Client: The target is a STAS domain-containing protein from Streptomyces, possibly a single domain of it: MSVEAEVTVTVVDDVRIVRVAGDYDAEGAETLAHALALPAETGTSGTVVDLAKVTFADSSFLHTLLAAQYRHQTSGIPLVLAEVTPVLQRLLELTDVARAFTVAQTVPTATETVHARKSSTRRQ

The starting minibinder is: SERLRRYLEFSEKAADEYEEILREIEDGEISIEDEPTRIFLYAGAAELRLLKDLLRRRAEREGPEEIREEVREFYDRAEEIIEEIEELLEENQ

Modelled complex:
């Protein structure tokens, strides 16, 4: 169960990179929510969620991403989704929630996007 | 079964989050006009609608009486949250 789901957190250039791997359901949703929690102790410029290993979207998984986006927005901290699969991208668009998220093709591009958003909201 | 209880626990935590957001809107701490908030609540009502029906059906078929009562209470709670969200979104359309 918990061995099948894995969430890895690393920090690059003061950005928290949260990589999601494995199969997620209601049992794994709390682990992911914890990894996305604010305030972050490190990587405070923003959060990138690396979705490359996500091939199945459970409602609990989508809820966790939506809740994290909401909390980031209210805290003024960017959150960017990276490596969104075609299936997940289509689901986000069909549910009309894609507009809530900023999406980048790769993790490096997502990190650049976090820094660009940080510069436009807070300078000097 | 244990899976049913875990989905109930997830669903109750999700409901807690939506209720907190609704209170913050009532208190004027956040605005319903904020797009991420609107989308989060819109998705939340849809999610709760599916969860309450799913949990009720599974509890009636397979659940002990204690879990059936908890699911019934969750069902009623979810209905109230859904109604409040839908009214709020319609008023600010």

Consultant: All structures and effects on binding here are computed, not measured.

Client: The binder's F40, on its second helix, rests against target L66, A67 and Y70. Does the F40V mutant hold on to the target more tightly?

Consultant: Seemingly not; its predicted grip loosens sharply. The model finds no reliable bound arrangement, so there are no new contacts to describe. Valine is probably too short to cover the patch that the ring spans.

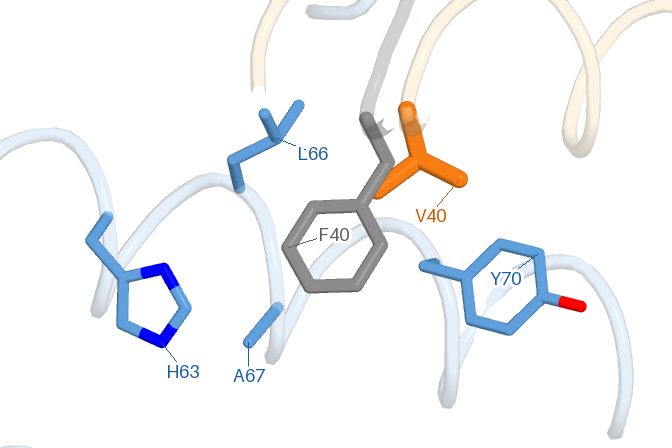
F40V is shown near target L66, A67 and Y70, with the old side chain gray, the new one orange and target residues blue. Here and below, any dashes link polar atoms that lie close in one sampled model; the text goes by what most predictions agree on, which may be fewer bonds.

Client: Does F40L, at that same patch, favour binding or disfavour it?

Consultant: Disfavours it, in the prediction. Leucine reaches target L66 and Y70 but misses A67, and binder E17 loses its salt bridge to target R71. Hydrophobicity alone apparently cannot replace a broad, flat ring.

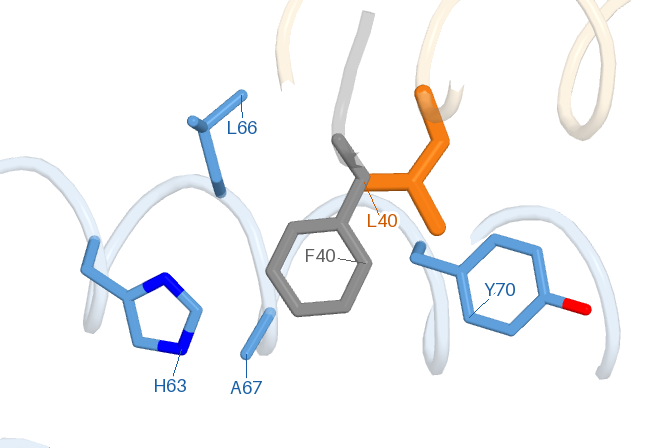
F40L is shown with target H63, L66, A67 and Y70.

Client: Binder E47, further along that helix, lies against target H63 and hydrogen-bonds to it. Say what E47I does to the interaction.

Consultant: It tightens the predicted interaction greatly, and this mutant becomes the best design so far. Isoleucine nestles among target L62, H63, L66 and V97, while binder Y7 gains contact with target D25, and binder L50 with target S59. Burying a charge among mostly nonpolar residues probably costs more than the hydrogen bond repays.

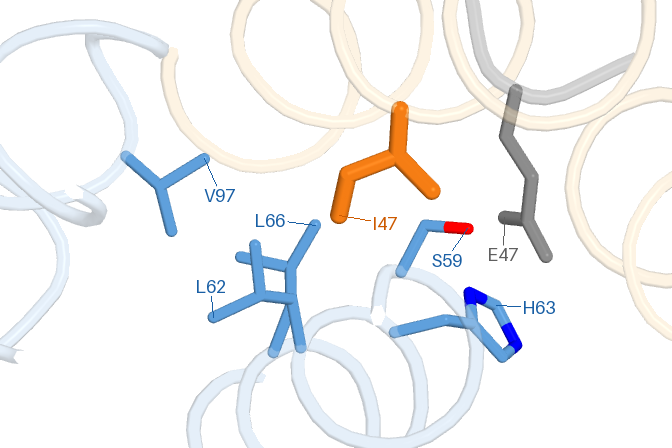
E47I is shown with target L62, H63, L66 and V97.

Client: Binder T37 hydrogen-bonds to target Y70, and I47 occupies the pocket you describe. True or false: T37V+I47E would outperform the best design so far.

Consultant: False, it is predicted to underperform. Valine touches Y70 but cannot hydrogen-bond to it. Glutamate regains its bond to H63 but gives up the nonpolar contacts, and binder L50 leaves target S59. Undoing E47I is the likely cause, though the part played by T37V is not isolated.

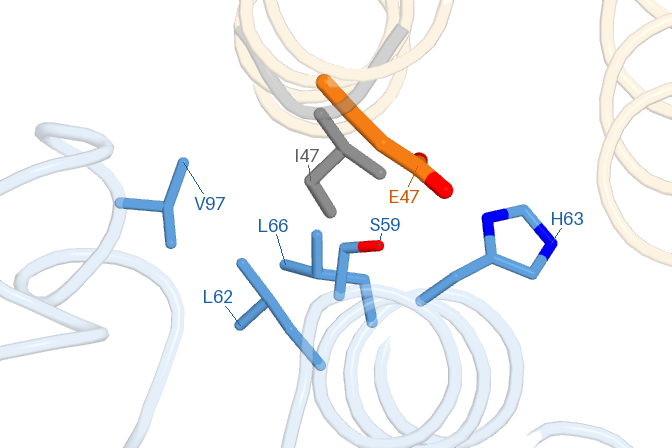
I47E is shown with target L62, H63, L66 and V97.

Client: Y18, on the binder's first helix, both touches and hydrogen-bonds to target H63. Does the Y18F mutant hold on more tightly?

Consultant: Seemingly not; the modelled grip loosens. The ring still meets H63, but the hydrogen bond goes with the hydroxyl. This suggests that the histidine benefits from a polar partner here, even with nonpolar packing nearby.

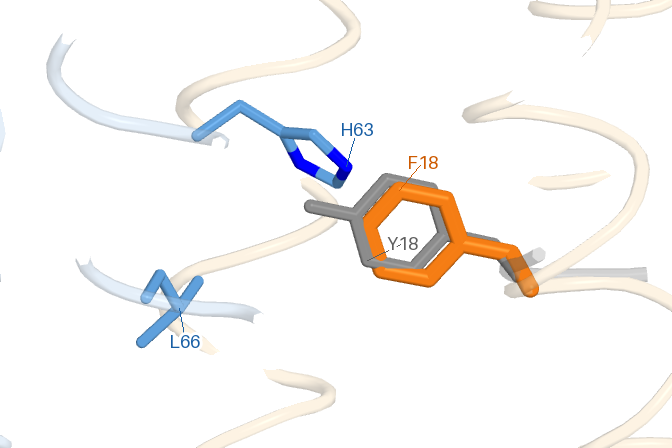
Y18F is shown with target H63 and L66.

Client: Binder I47 contacts target L62, H63, L66 and V97, and binder L50 contacts target S59 and T95. Does I47M+L50M favour binding or disfavour it?

Consultant: Strongly disfavours it, by the prediction. M50 keeps the same partners, but M47 touches only S59 and L62. A flexible, unbranched chain may fill the pocket less well than isoleucine, although either substitution could contribute to the loss.

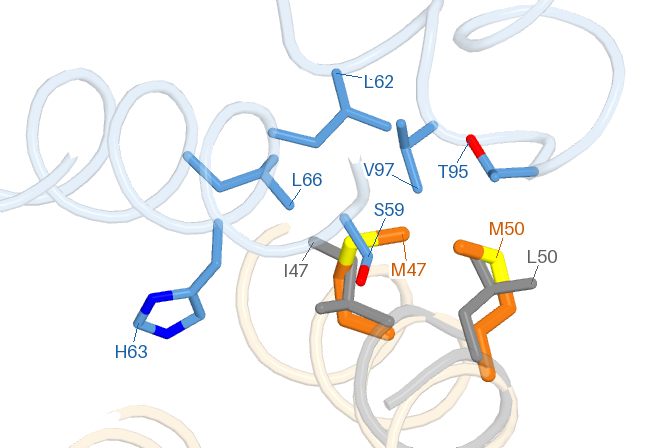
I47M+L50M is shown with target S59, L62, H63, L66, T95 and V97.

Client: Binder Y42 hydrogen-bonds to target D96 and leans on both D96 and R99. Say what Y42H does to the interaction.

Consultant: Nothing notable; the predicted interaction holds. Histidine keeps the hydrogen bond but loses the packing. Binder P36 also slips off target Y70, and binder F40 off target A67. The retained bond may be enough here, but with no gain, Y42 stays.

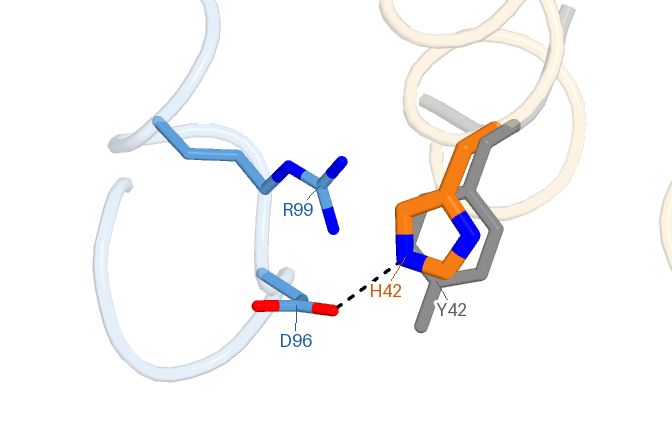
Y42H is shown with target D96 and R99.

Client: I21, on the binder's first helix, touches target Y70. True or false: the I21V mutant would outperform the best design so far.

Consultant: True, it is predicted to outperform it, so I21V is carried forward with E47I. Valine touches the same tyrosine, so the contacts do not explain the gain. Perhaps the smaller side chain lets the ring settle more comfortably.

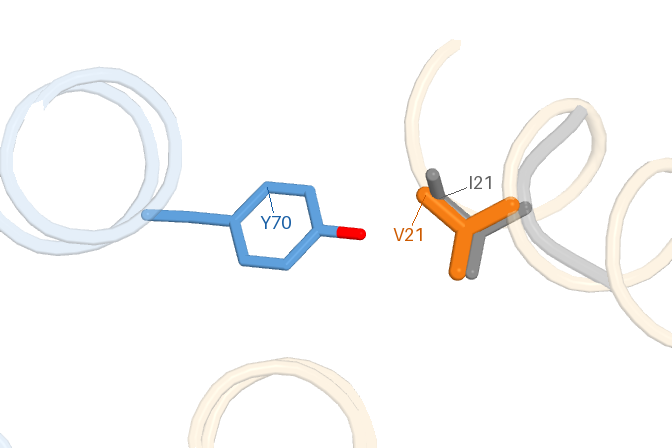
I21V is shown with target Y70.

Client: Binder F40 still spans target L66, A67 and Y70. Does the F40S mutant hold on more tightly?

Consultant: Seemingly not; its computed grip is far looser. Serine retains only the contact with Y70. Being small and polar, it probably leaves much of this hydrophobic surface uncovered.

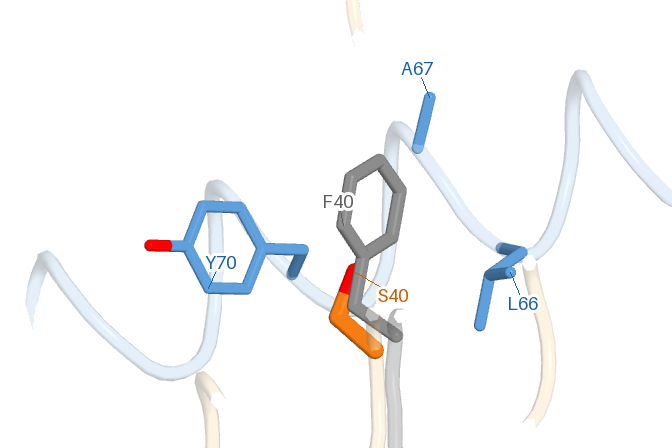
F40S is shown with target L66, A67 and Y70.

Client: Early in the binder's second helix, P36 touches target Q73 and I39 touches target A100. Does P36E+I39R favour binding or disfavour it?

Consultant: The prediction is that it disfavours it. Glutamate still meets Q73, arginine only grazes target R99 and A100, and binder K13 loses its salt bridge to target E30. A positive charge near R99 may be unwelcome, or proline's rigidity may be missed; this mutant cannot separate the two.

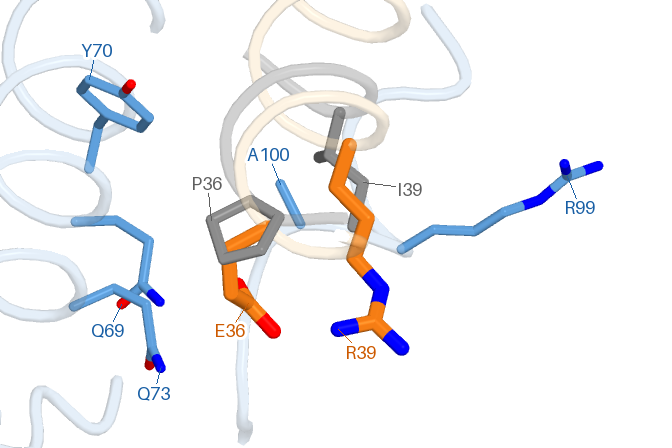
P36E+I39R is shown with target Y70, Q73, R99 and A100.

Client: Say what I39N alone does to the interaction, again starting from the isoleucine against target A100.

Consultant: Nothing notable; the modelled interaction holds, and the substitution is not kept. Asparagine makes no lasting contact with the target, and binder T37 loses its hydrogen bond to target Y70. Neither that bond nor the isoleucine's packing seems essential.

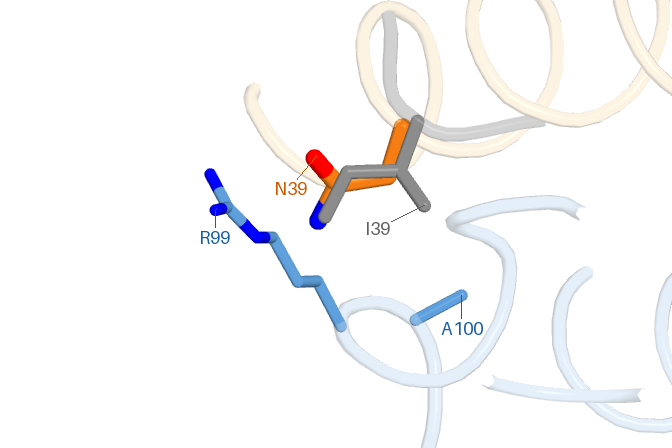
I39N is shown with target R99 and A100.

Client: With E47I and I21V now in place, binder F40 has its same three partners. True or false: F40L would outperform the best design so far.

Consultant: False, it is predicted to underperform by a wide margin. Leucine again touches target L66 and Y70 without reaching A67, and binder T37 loses its hydrogen bond to Y70. The improvements elsewhere apparently do not make the ring dispensable.

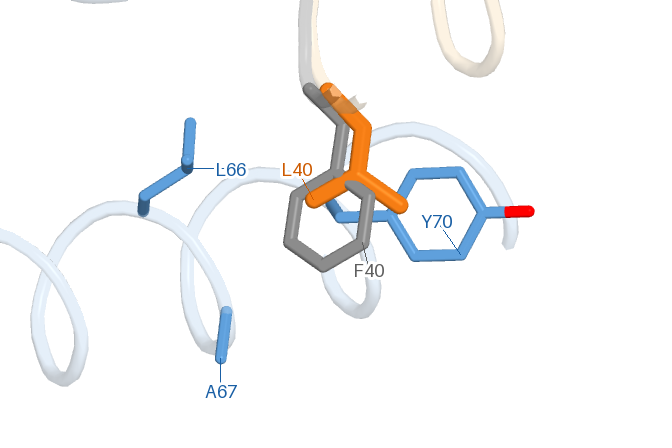
F40L is shown with target L66, A67 and Y70.

Client: Binder I39 touches target A100, and binder A43, a helical turn away, sits against target L66 and V97. Does the I39N+A43G mutant hold on more tightly?

Consultant: Seemingly yes; predicted binding improves, and both substitutions join the best design so far. Asparagine now touches A100, while glycine scarcely meets L66 and V97. Binder A46 gains contact with target T95, though binder T37 loses its bond to target Y70. Since I39N alone makes little difference, the gain points to A43G, at least alongside N39. Glycine usually destabilises a helix, but removing the methyl group may let this one lie closer to the target.

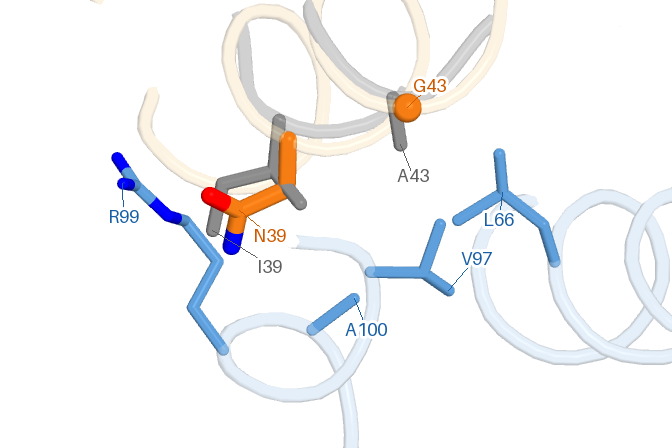
I39N+A43G is shown with target L66, V97, R99 and A100.

Client: S31 lies in a binder loop and has no persistent contact with the target. Does S31D favour binding or disfavour it?

Consultant: Neither, it seems, in the prediction, so S31 stays. Aspartate is also out of reach of the target. The salt bridge from binder K13 to target E30 disappears at no clear cost, suggesting that it contributes little.

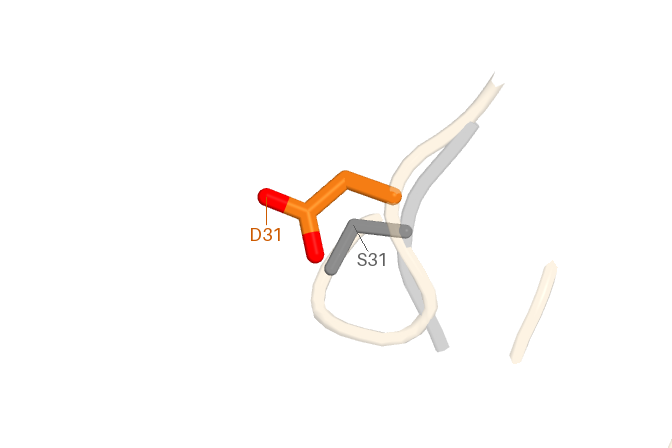
S31D is shown with no target residue close enough to be drawn.

Client: Binder I47 now contacts target S59, L62, H63 and L66. Say what I47L does to the interaction.

Consultant: It loosens the predicted interaction. Leucine keeps L62 and H63 but trades S59 and L66 for target T95 and V97. Binder L50 shifts to T95 as well, and both it and binder L51 leave S59. The two side chains are the same size, so the pocket probably prefers isoleucine's branching close to the backbone.

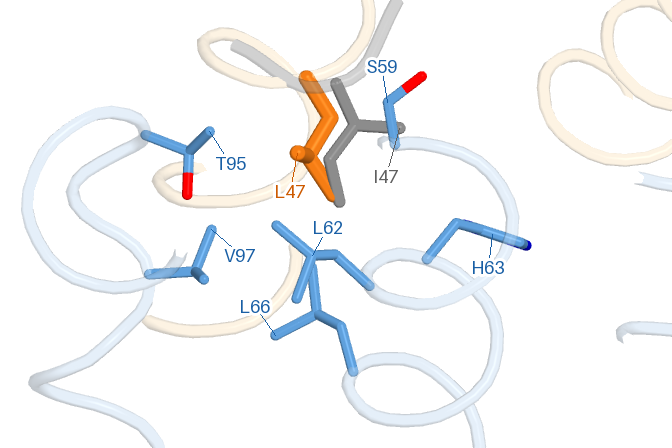
I47L is shown with target S59, L62, H63, L66, T95 and V97.

Client: Binder L51 touches target S59, while E83, on the binder's third helix, has no regular target partner. True or false: L51A+E83D would outperform the best design so far.

Consultant: False, the two are expected to roughly tie, so neither substitution is kept. Alanine only brushes S59, and D83 stays clear of the target. Binder Y7 swaps its hydrogen bond from target D58 to S59 and leaves target A26, while binder E17 gains packing against target H63. These small shifts may offset each other.

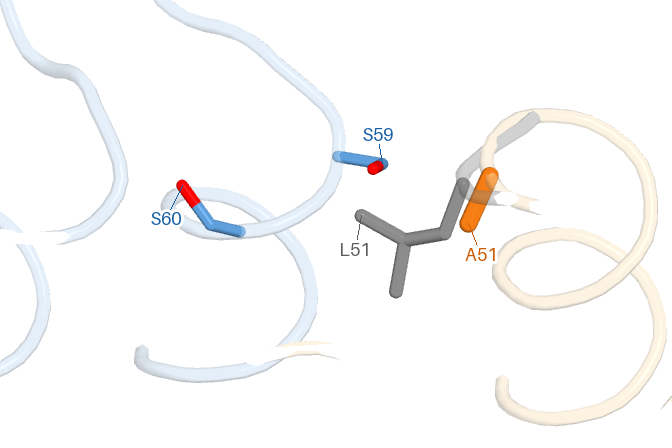
L51A is shown with target S59 and S60.

Client: Does L51A on its own, shortening that leucine beside target S59, make the binder hold on more tightly?

Consultant: Seemingly not; its predicted grip stays similar, and L51 remains. Alanine again hardly reaches S59, and binder E17 again settles against target H63. The leucine appears to add little, and comparison with the previous mutant suggests that E83D matters little too.

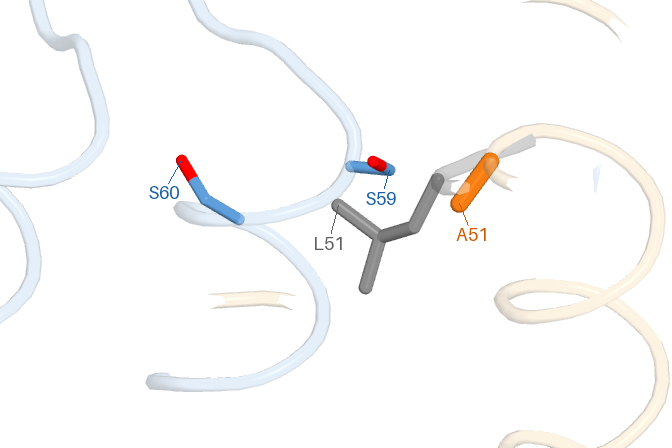
L51A is shown on its own with target S59 and S60.

Client: Which design comes out best overall?

Consultant: The one carrying I21V+I39N+A43G+E47I, which has a confidently modelled interface and is predicted to bind far better than the start: SERLRRYLEFSEKAADEYEEVLREIEDGEISIEDEPTRNFLYGGAAILRLLKDLLRRRAEREGPEEIREEVREFYDRAEEIIEEIEELLEENQ

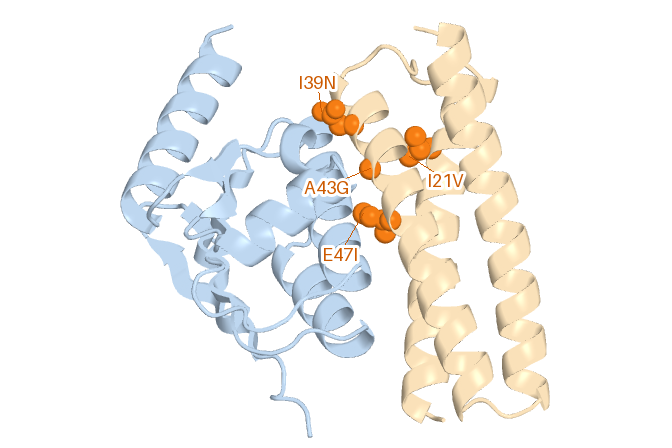
The final complex is shown with the target pale blue, the binder pale orange and the side chains that differ from the start as orange spheres.

Client: What does this target want from a binder?

Consultant: The predictions favour close nonpolar packing along the target helix bearing L62, H63, L66, A67 and Y70. Binder position 40 does best with phenylalanine, and position 47 with isoleucine. Target H63 also prefers a hydrogen-bonding tyrosine at binder 18. Smaller side chains are favoured nearby: valine at 21, and glycine at 43 when paired with asparagine at 39.

Binder Y7, F10 and E17 also contact the target, Y7 at D58 and the other two at H63, but their importance is untested. Binder positions 31, 42, 51 and 83 tolerate the substitutions tried.

The predictions argue against shrinking F40, removing the hydroxyl of Y18, or putting glutamate or even leucine at 47. They also disfavour paired methionines at 47 and 50, and the charged pair P36E+I39R.